Editing a nanobody against an Aha1-like protein

The target is an Activator of Hsp90 ATPase homologue 1/2-like C-terminal domain-containing protein from Bacteroidota, possibly a single domain of it. The site combines a helical stretch with neighbouring strands and loops.

Target sequence: MQRENKTVVPEIITIRLFNHPINQVFNAWADPQLLAQWWGPKGFSNTFHEFDFTAGGEWKFTMHAPDGTDYFNECRFVEIKSPDKIVLEHIEPIHTFTVTATFEELNKSTRLSFSMQFDLLSEYEKLHHFIAAANEENFDRLEYVLQHQK

Starting nanobody (VHH): QVQLQESGGGLVQAGGSLRLSCAASERTSDLVAMGWFRQGPGKEREFAAAIASRDGSTYYADSVKGRFTISRDNDKNTVYLQMNSLKPDDTAVYYCAADKIDLGIYIYNPDLWEYWGQGTQVTVSS

Predicted starting complex, target first:
Amino acid sequence: MQRENKTVVPEIITIRLFNHPINQVFNAWADPQLLAQWWGPKGFSNTFHEFDFTAGGEWKFTMHAPDGTDYFNECRFVEIKSPDKIVLEHIEPIHTFTVTATFEELNKSTRLSFSMQFDLLSEYEKLHHFIAAANEENFDRLEYVLQHQK
Amino acid sequence: QVQLQESGGGLVQAGGSLRLSCAASERTSDLVAMGWFRQGPGKEREFAAAIASRDGSTYYADSVKGRFTISRDNDKNTVYLQMNSLKPDDTAVYYCAADKIDLGIYIYNPDLWEYWGQGTQVTVSS
């Protein structure tokens, strides 16, 4: 029996509630000194080469893995609507995806909805569970940064 | 099903060089990533080096940077690991690995690589 084709939406959505005001959470993305501290899964660090936080601006950085392996990344900001929304495209290196971060203020807290939409279904199917777990680690690091802001 | 066969291992004195080869049963241009992991005595398998098919980008763990060079010959469906300035700590079974999916920053994680060779022993004597 021939199987029917399945359509899988190549999107990973991570939702987090931070007990911090929306402008503080948004600033953790806008300020390169903060962003470099929390971007990436546990054990990674960052060196920013370019960070132009405007629509059309470039973000070029190297991620340093725990074993010292370096991963050069090139992104471009597509839309920045402070304090509600950031859209960026991951352009380099070898796979592309679009990130949409939306920020909603709920009383004194901020709900972040973080969407990664992949161009290639095969990359999504291989990696989505692993990336979803990595995103949770990434936002635990964001929470740590927010808690220790001065 | 992709099959990988390593060769070039052996015994070498510290400071010496070896070149490992990994022949693939499919075109290396159809393999998005190819790389080398190693497992020393009493250690877990760890990432050493990789090369991406799309743009030829190379990746190296700190422990091998500057001493090892990964390269690819698509005409021969073969990936090479040139190992220079070898140290006793480089003693390990070296495994070739490949995958048809872009692993991004997760190249270091052996659990994500689908295709593996049988391994070739490299022994570096002092």

Residues are numbered sequentially along each chain, not by an antibody scheme. Every structure and outcome here is a prediction, and none rests on measured binding.

The binder's CDR3 lies across target Phe44, Tyr71, Ile94 and the helical stretch from Ser122 to Ala134, while its framework and CDR2 meet target Asp67 to Tyr71. Each candidate edits the parent sequence, meaning the best binder so far, and is compared with it.

1. What does Ile105Phe do in CDR3? Result: The candidate ranks far worse and is dropped. Ile105 rests against target Pro41, Phe44, Met63 and Tyr71. With phenylalanine, no reliable binding pose emerges. The rigid ring may fit this hydrophobic patch less well than a compact, branched chain.

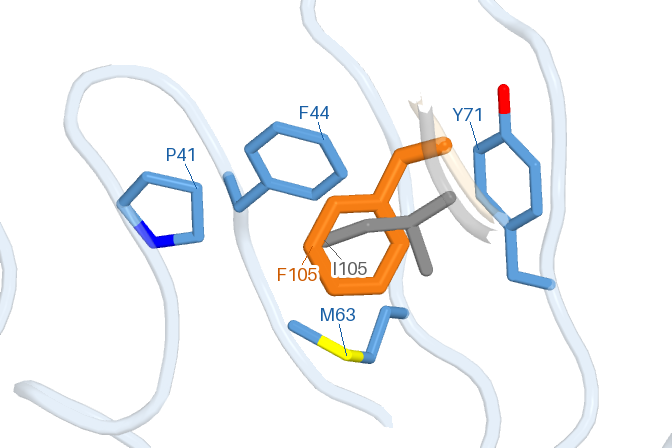
Ile105Phe beside target Pro41, Phe44, Met63 and Tyr71, with the old side chain gray, the new one orange and target residues blue. Here and below, any dashes link polar atoms that lie close in one sampled model; the description keeps to bonds found in a majority of the models.

2. How does Asp102Asn + Tyr106Phe fare in CDR3? Result: It ranks better and becomes the parent sequence. Asp102 hydrogen-bonds to target His95 but sits near the like charge of target Glu123. Neutral Asn102 instead bonds to the backbone of target Pro93 and stays against Ile94. Phe106 keeps the tyrosine's contacts with target Ile131 and Ala134 and adds Phe130. Less repulsion and better nonpolar packing are both plausible, but neither edit is tested alone.

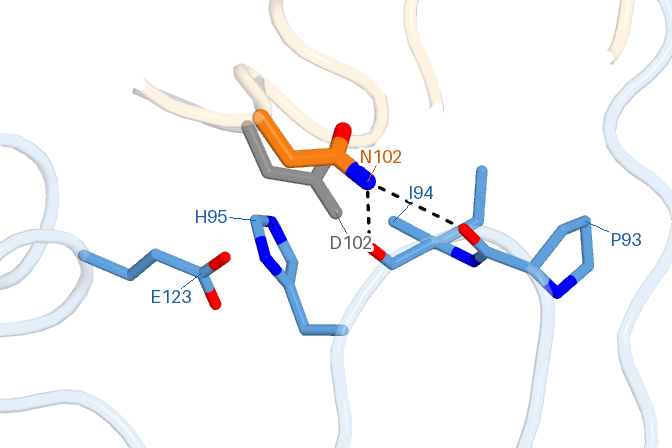
Asp102Asn with target Pro93, Ile94, His95 and Glu123.

3. What follows from Ile105Phe + Tyr108Thr in CDR3? Result: The pair is inferior by the score and is not kept. Here Phe105 retains the isoleucine's partners and adds target Met63 and Ala134, while Thr108 hydrogen-bonds to target Asp67. However, binder Tyr60 and Asp62 lose their backbone hydrogen bonds to target Thr69 and Asp67. The local gains may come at the expense of the framework's fit.

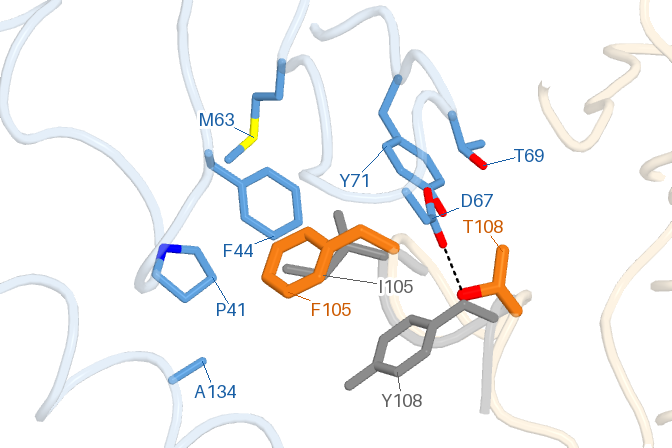
Ile105Phe + Tyr108Thr with target residues including Phe44, Met63, Asp67, Thr69 and Tyr71.

4. How does Ile105Tyr compare? Result: It is computed to be strongly unfavorable, so Ile105 stays. The tyrosine still touches target Tyr71 but gives up the backbone hydrogen bond to it, along with packing against target Pro41 and Phe44. A longer ring with a polar tip seems poorly matched to this patch.

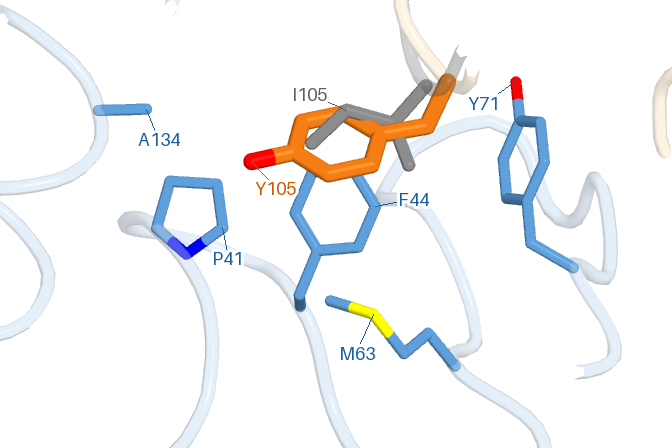
Ile105Tyr with target Pro41, Phe44, Met63, Tyr71 and Ala134.

5. What is the effect of Ile105Trp + Leu112Met in CDR3? Result: The candidate ranks far worse and is set aside. Trp105 reaches target His90, Ile94, His95 and Phe97 and hydrogen-bonds to Asn73, but leaves Pro41 and Phe44. Met112 keeps most of the leucine's contacts, while binder Ile101 and Leu103 lose hold of target Leu127 and Lys126, respectively. The bulky indole may displace the loop, though the two edits cannot be separated.

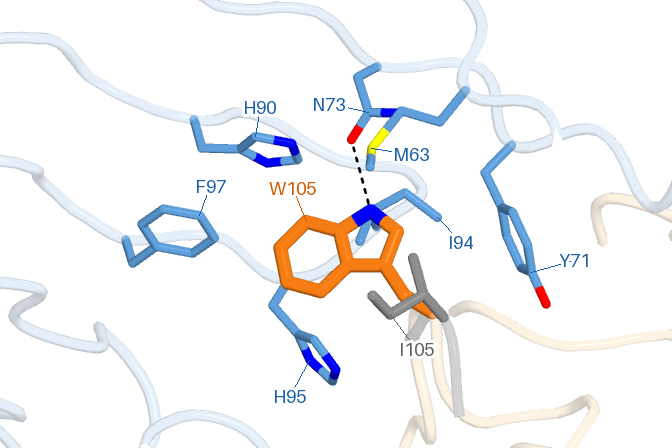
Ile105Trp with target Met63, Tyr71, Asn73, His90, Ile94, His95 and Phe97.

6. What happens with Ile101Pro in CDR3? Result: By the score it is far inferior, and the parent sequence stands. Ile101 lies along target Glu123, Lys126 and Leu127, whereas the proline variant cannot be placed with confidence. Proline has less reach and restricts the backbone, either of which could spoil this fit.

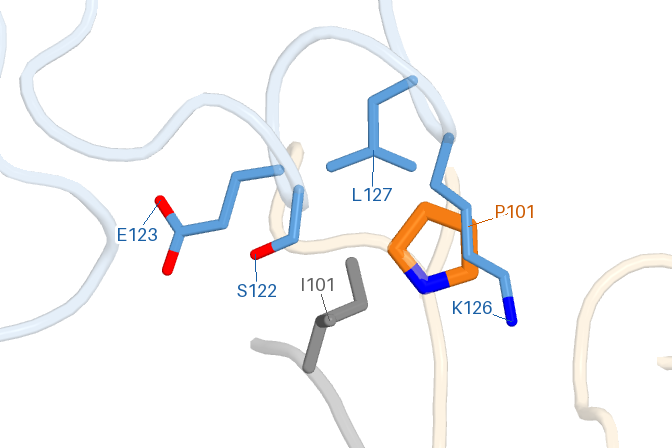
Ile101Pro laid onto the parent's pose, with target Ser122, Glu123, Lys126 and Leu127.

7. Where does Arg54Ser + Asp99Leu, in CDR2 and CDR3, rank? Result: It ranks worse, and neither edit is kept. Arg54 only grazes target Glu123, and Ser54 settles against target Ile94. Asp99 forms a salt bridge with target Lys126, while Leu99 finds no steady partner. Losing that charge pair is a likely cost, although the serine may also contribute.

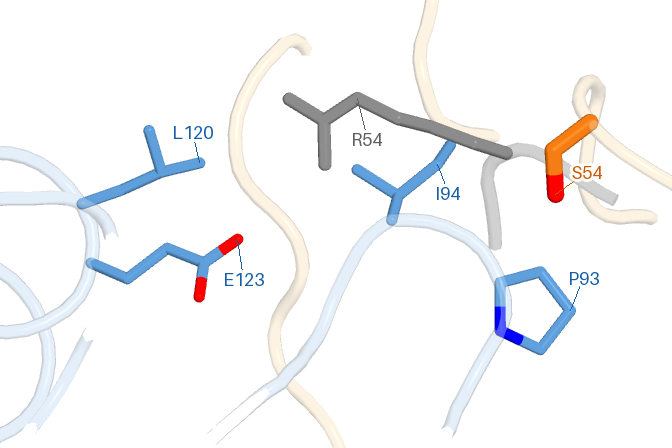
Arg54Ser with target Pro93, Ile94, Leu120 and Glu123.

8. What comes of Asp99Leu + Leu103Val in CDR3? Result: The pair is computed to be highly unfavorable and is discarded. The salt bridge disappears again, and binder position 103 shifts from target Lys126 to Leu127, which binder Ile101 no longer touches. Stripping two partners from the lysine at once may explain the size of the drop.

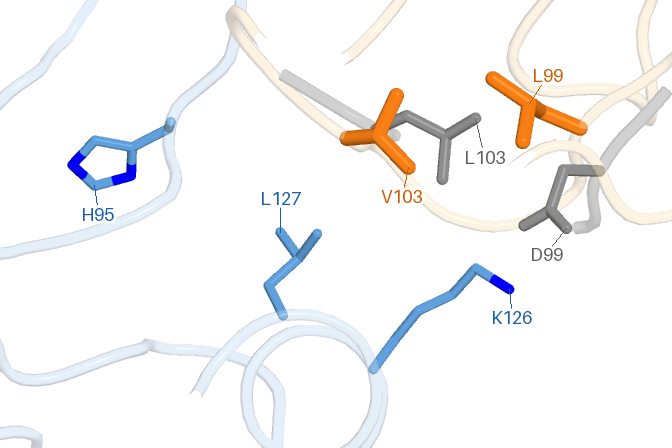
Asp99Leu + Leu103Val with target His95, Lys126 and Leu127.

9. How does Ile101Tyr + Leu103Trp perform? Result: It ranks far worse, leaving the parent sequence unchanged. Both original aliphatic side chains lean on target Lys126, and the aromatic pair yields no trustworthy pose. Crowding against the helix is a reasonable guess, but there are no new contacts to confirm it.

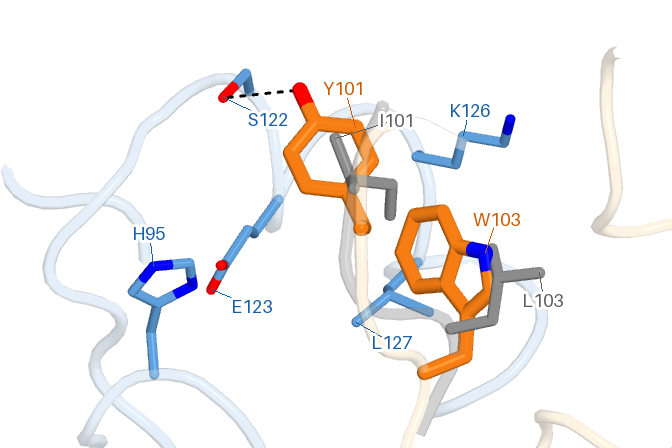
Ile101Tyr + Leu103Trp with target His95, Ser122, Glu123, Lys126 and Leu127.

10. What does Tyr59Asp + Ile105Met do? Result: This candidate is far inferior by the score and is dropped. In CDR2, Tyr59 covers target Thr69 and Tyr71, and binder Ile105 also meets that tyrosine. The variant's placement is uncertain. Swapping a ring for a charge near an acidic target segment could hurt, as could exchanging a branched chain for a flexible one.

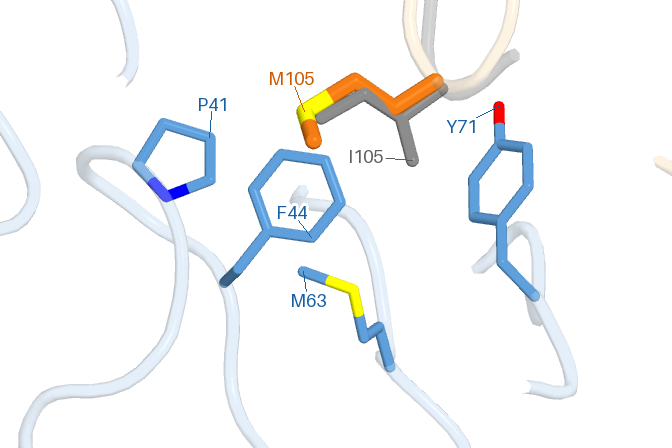
Ile105Met laid onto the parent's pose, with target Pro41, Phe44, Met63 and Tyr71.

11. How does Leu103Val + Gly104Asp fare in CDR3? Result: It ranks far worse and is not carried forward. Val103 again trades target Lys126 for Leu127. Gly104 only brushes target Tyr71 and Ile94, whereas Asp104 presses against target His95. The loop may need glycine's flexibility or tolerate charge poorly here, but that edit is not isolated.

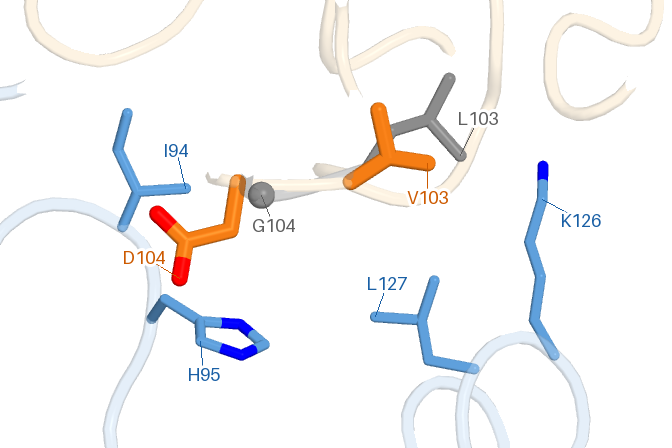
Leu103Val + Gly104Asp with target Ile94, His95, Lys126 and Leu127.

12. What is the effect of Ile107Met in CDR3? Result: The edit is computed to be favorable and joins the parent sequence. Both side chains make only glancing contact with target Tyr71, so the contacts do not explain the gain.

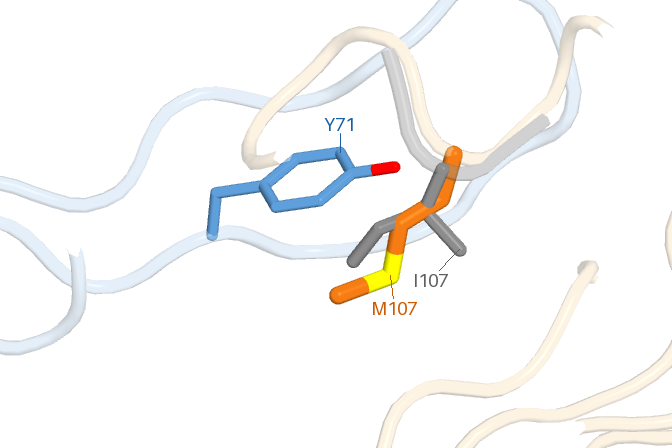
Ile107Met with target Tyr71.

13. Where does Leu103Val + Leu112Val rank? Result: It is about level with the parent sequence, which is retained. Val103 moves from target Lys126 to Leu127. Val112 lets go of target Leu127 but keeps Phe130 and the backbone hydrogen bond to Lys126. Valine thus seems tolerable at 103, which suggests that candidates 8 and 11 suffer from their other edits or from the combinations.

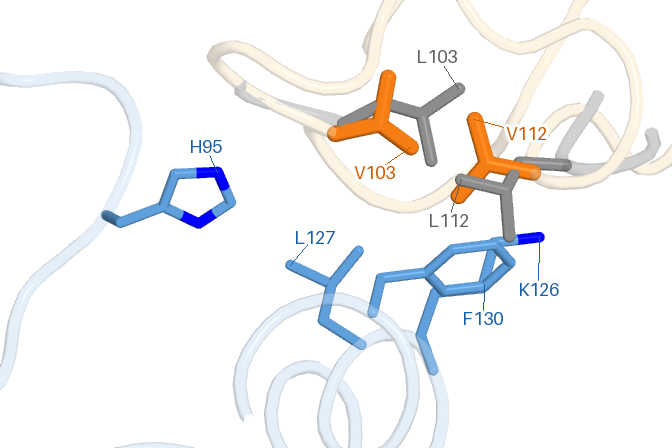
Leu103Val + Leu112Val with target His95, Lys126, Leu127 and Phe130.

14. What happens with Asp30Asn in CDR1? Result: The ranking is essentially unchanged, and the edit is not adopted. Neither residue has lasting contact with the target, so removing this charge probably matters little to the interface.

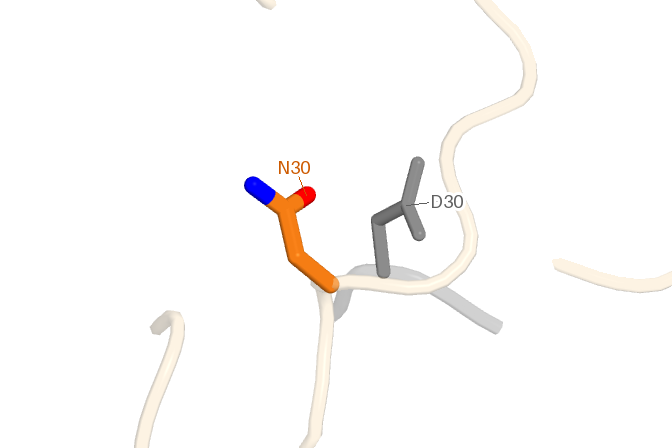
Asp30Asn, with no target residue near enough to be drawn.

15. What follows from Tyr108Gly + Leu112Val in CDR3? Result: The pair is superior by the score and forms the new parent sequence. Tyr108 only skims target Asp67, and Gly108 is just as lightly engaged with target Tyr71. Val112 again keeps target Phe130 and the bond to Lys126 while releasing Leu127. Elsewhere, binder Asp55 no longer sits near the like charge of target Glu92. A less bulky loop may settle more comfortably, but neither edit can claim the credit alone.

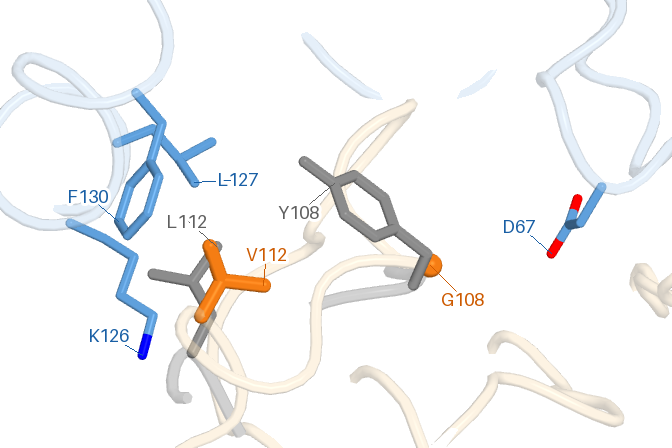
Tyr108Gly + Leu112Val with target Asp67, Lys126, Leu127 and Phe130.

16. How does Leu103Tyr + Asn109Gly compare in CDR3? Result: It is computed to be strongly unfavorable and is discarded. Leu103 now lightly touches target His95, Lys126 and Leu127, and Asn109 grazes target Phe130. The variant has no dependable pose, and those faint contacts do not account for so large a drop. Aromatic bulk or a looser backbone might change the loop's shape.

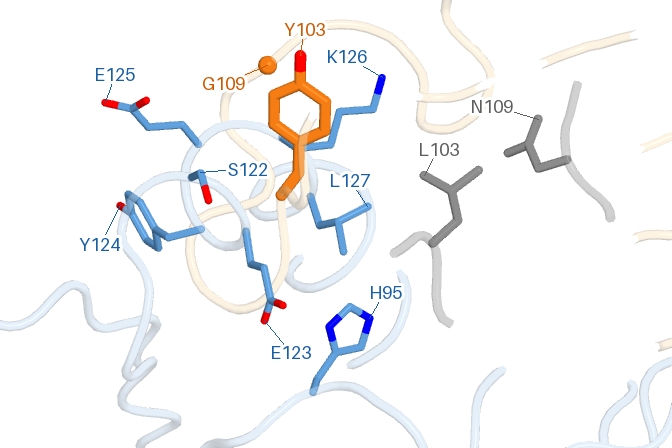
Leu103Tyr + Asn109Gly laid onto the parent's pose, with target His95 and Ser122 through Leu127.

The best design is candidate 15, carrying Asp102Asn + Tyr106Phe + Ile107Met + Tyr108Gly + Leu112Val. It ranks far better than the start, and its interface is predicted with confidence.

Final sequence: QVQLQESGGGLVQAGGSLRLSCAASERTSDLVAMGWFRQGPGKEREFAAAIASRDGSTYYADSVKGRFTISRDNDKNTVYLQMNSLKPDDTAVYYCAADKINLGIFMGNPDVWEYWGQGTQVTVSS

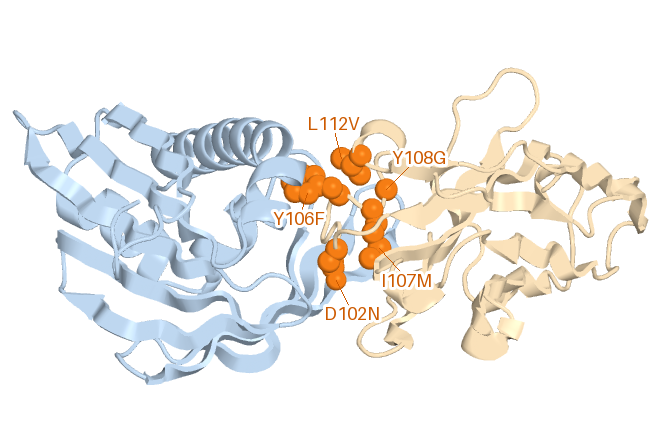
The whole final complex, with the target pale blue, the binder pale orange and side chains that differ from the start as orange spheres.

The predictions favor a CDR3 built around moderately sized hydrophobic side chains. Binder Ile105 sits on target Pro41, Phe44, Met63 and Tyr71, and binder Ile101 lies along target Ser122, Glu123 and Lys126. That lysine also takes a salt bridge from binder Asp99 and a backbone hydrogen bond from Val112. Neutral Asn102 beside target Ile94 and His95 is favored together with Phe106 against target Phe130, Ile131 and Ala134. So are methionine at 107 and the small pair Gly108 and Val112. Outside CDR3, binder Phe47, Tyr59, Tyr60, Asp62 and Lys65 hold target Asp67 to Tyr71 through packing, hydrogen bonds and a salt bridge.

The predictions argue most directly against aromatic rings at binder position 105 and proline at 101. On the weaker evidence of paired edits, they also disfavor aromatics at 101 and 103, aspartate at 59 or 104, and loss of the acid at 99.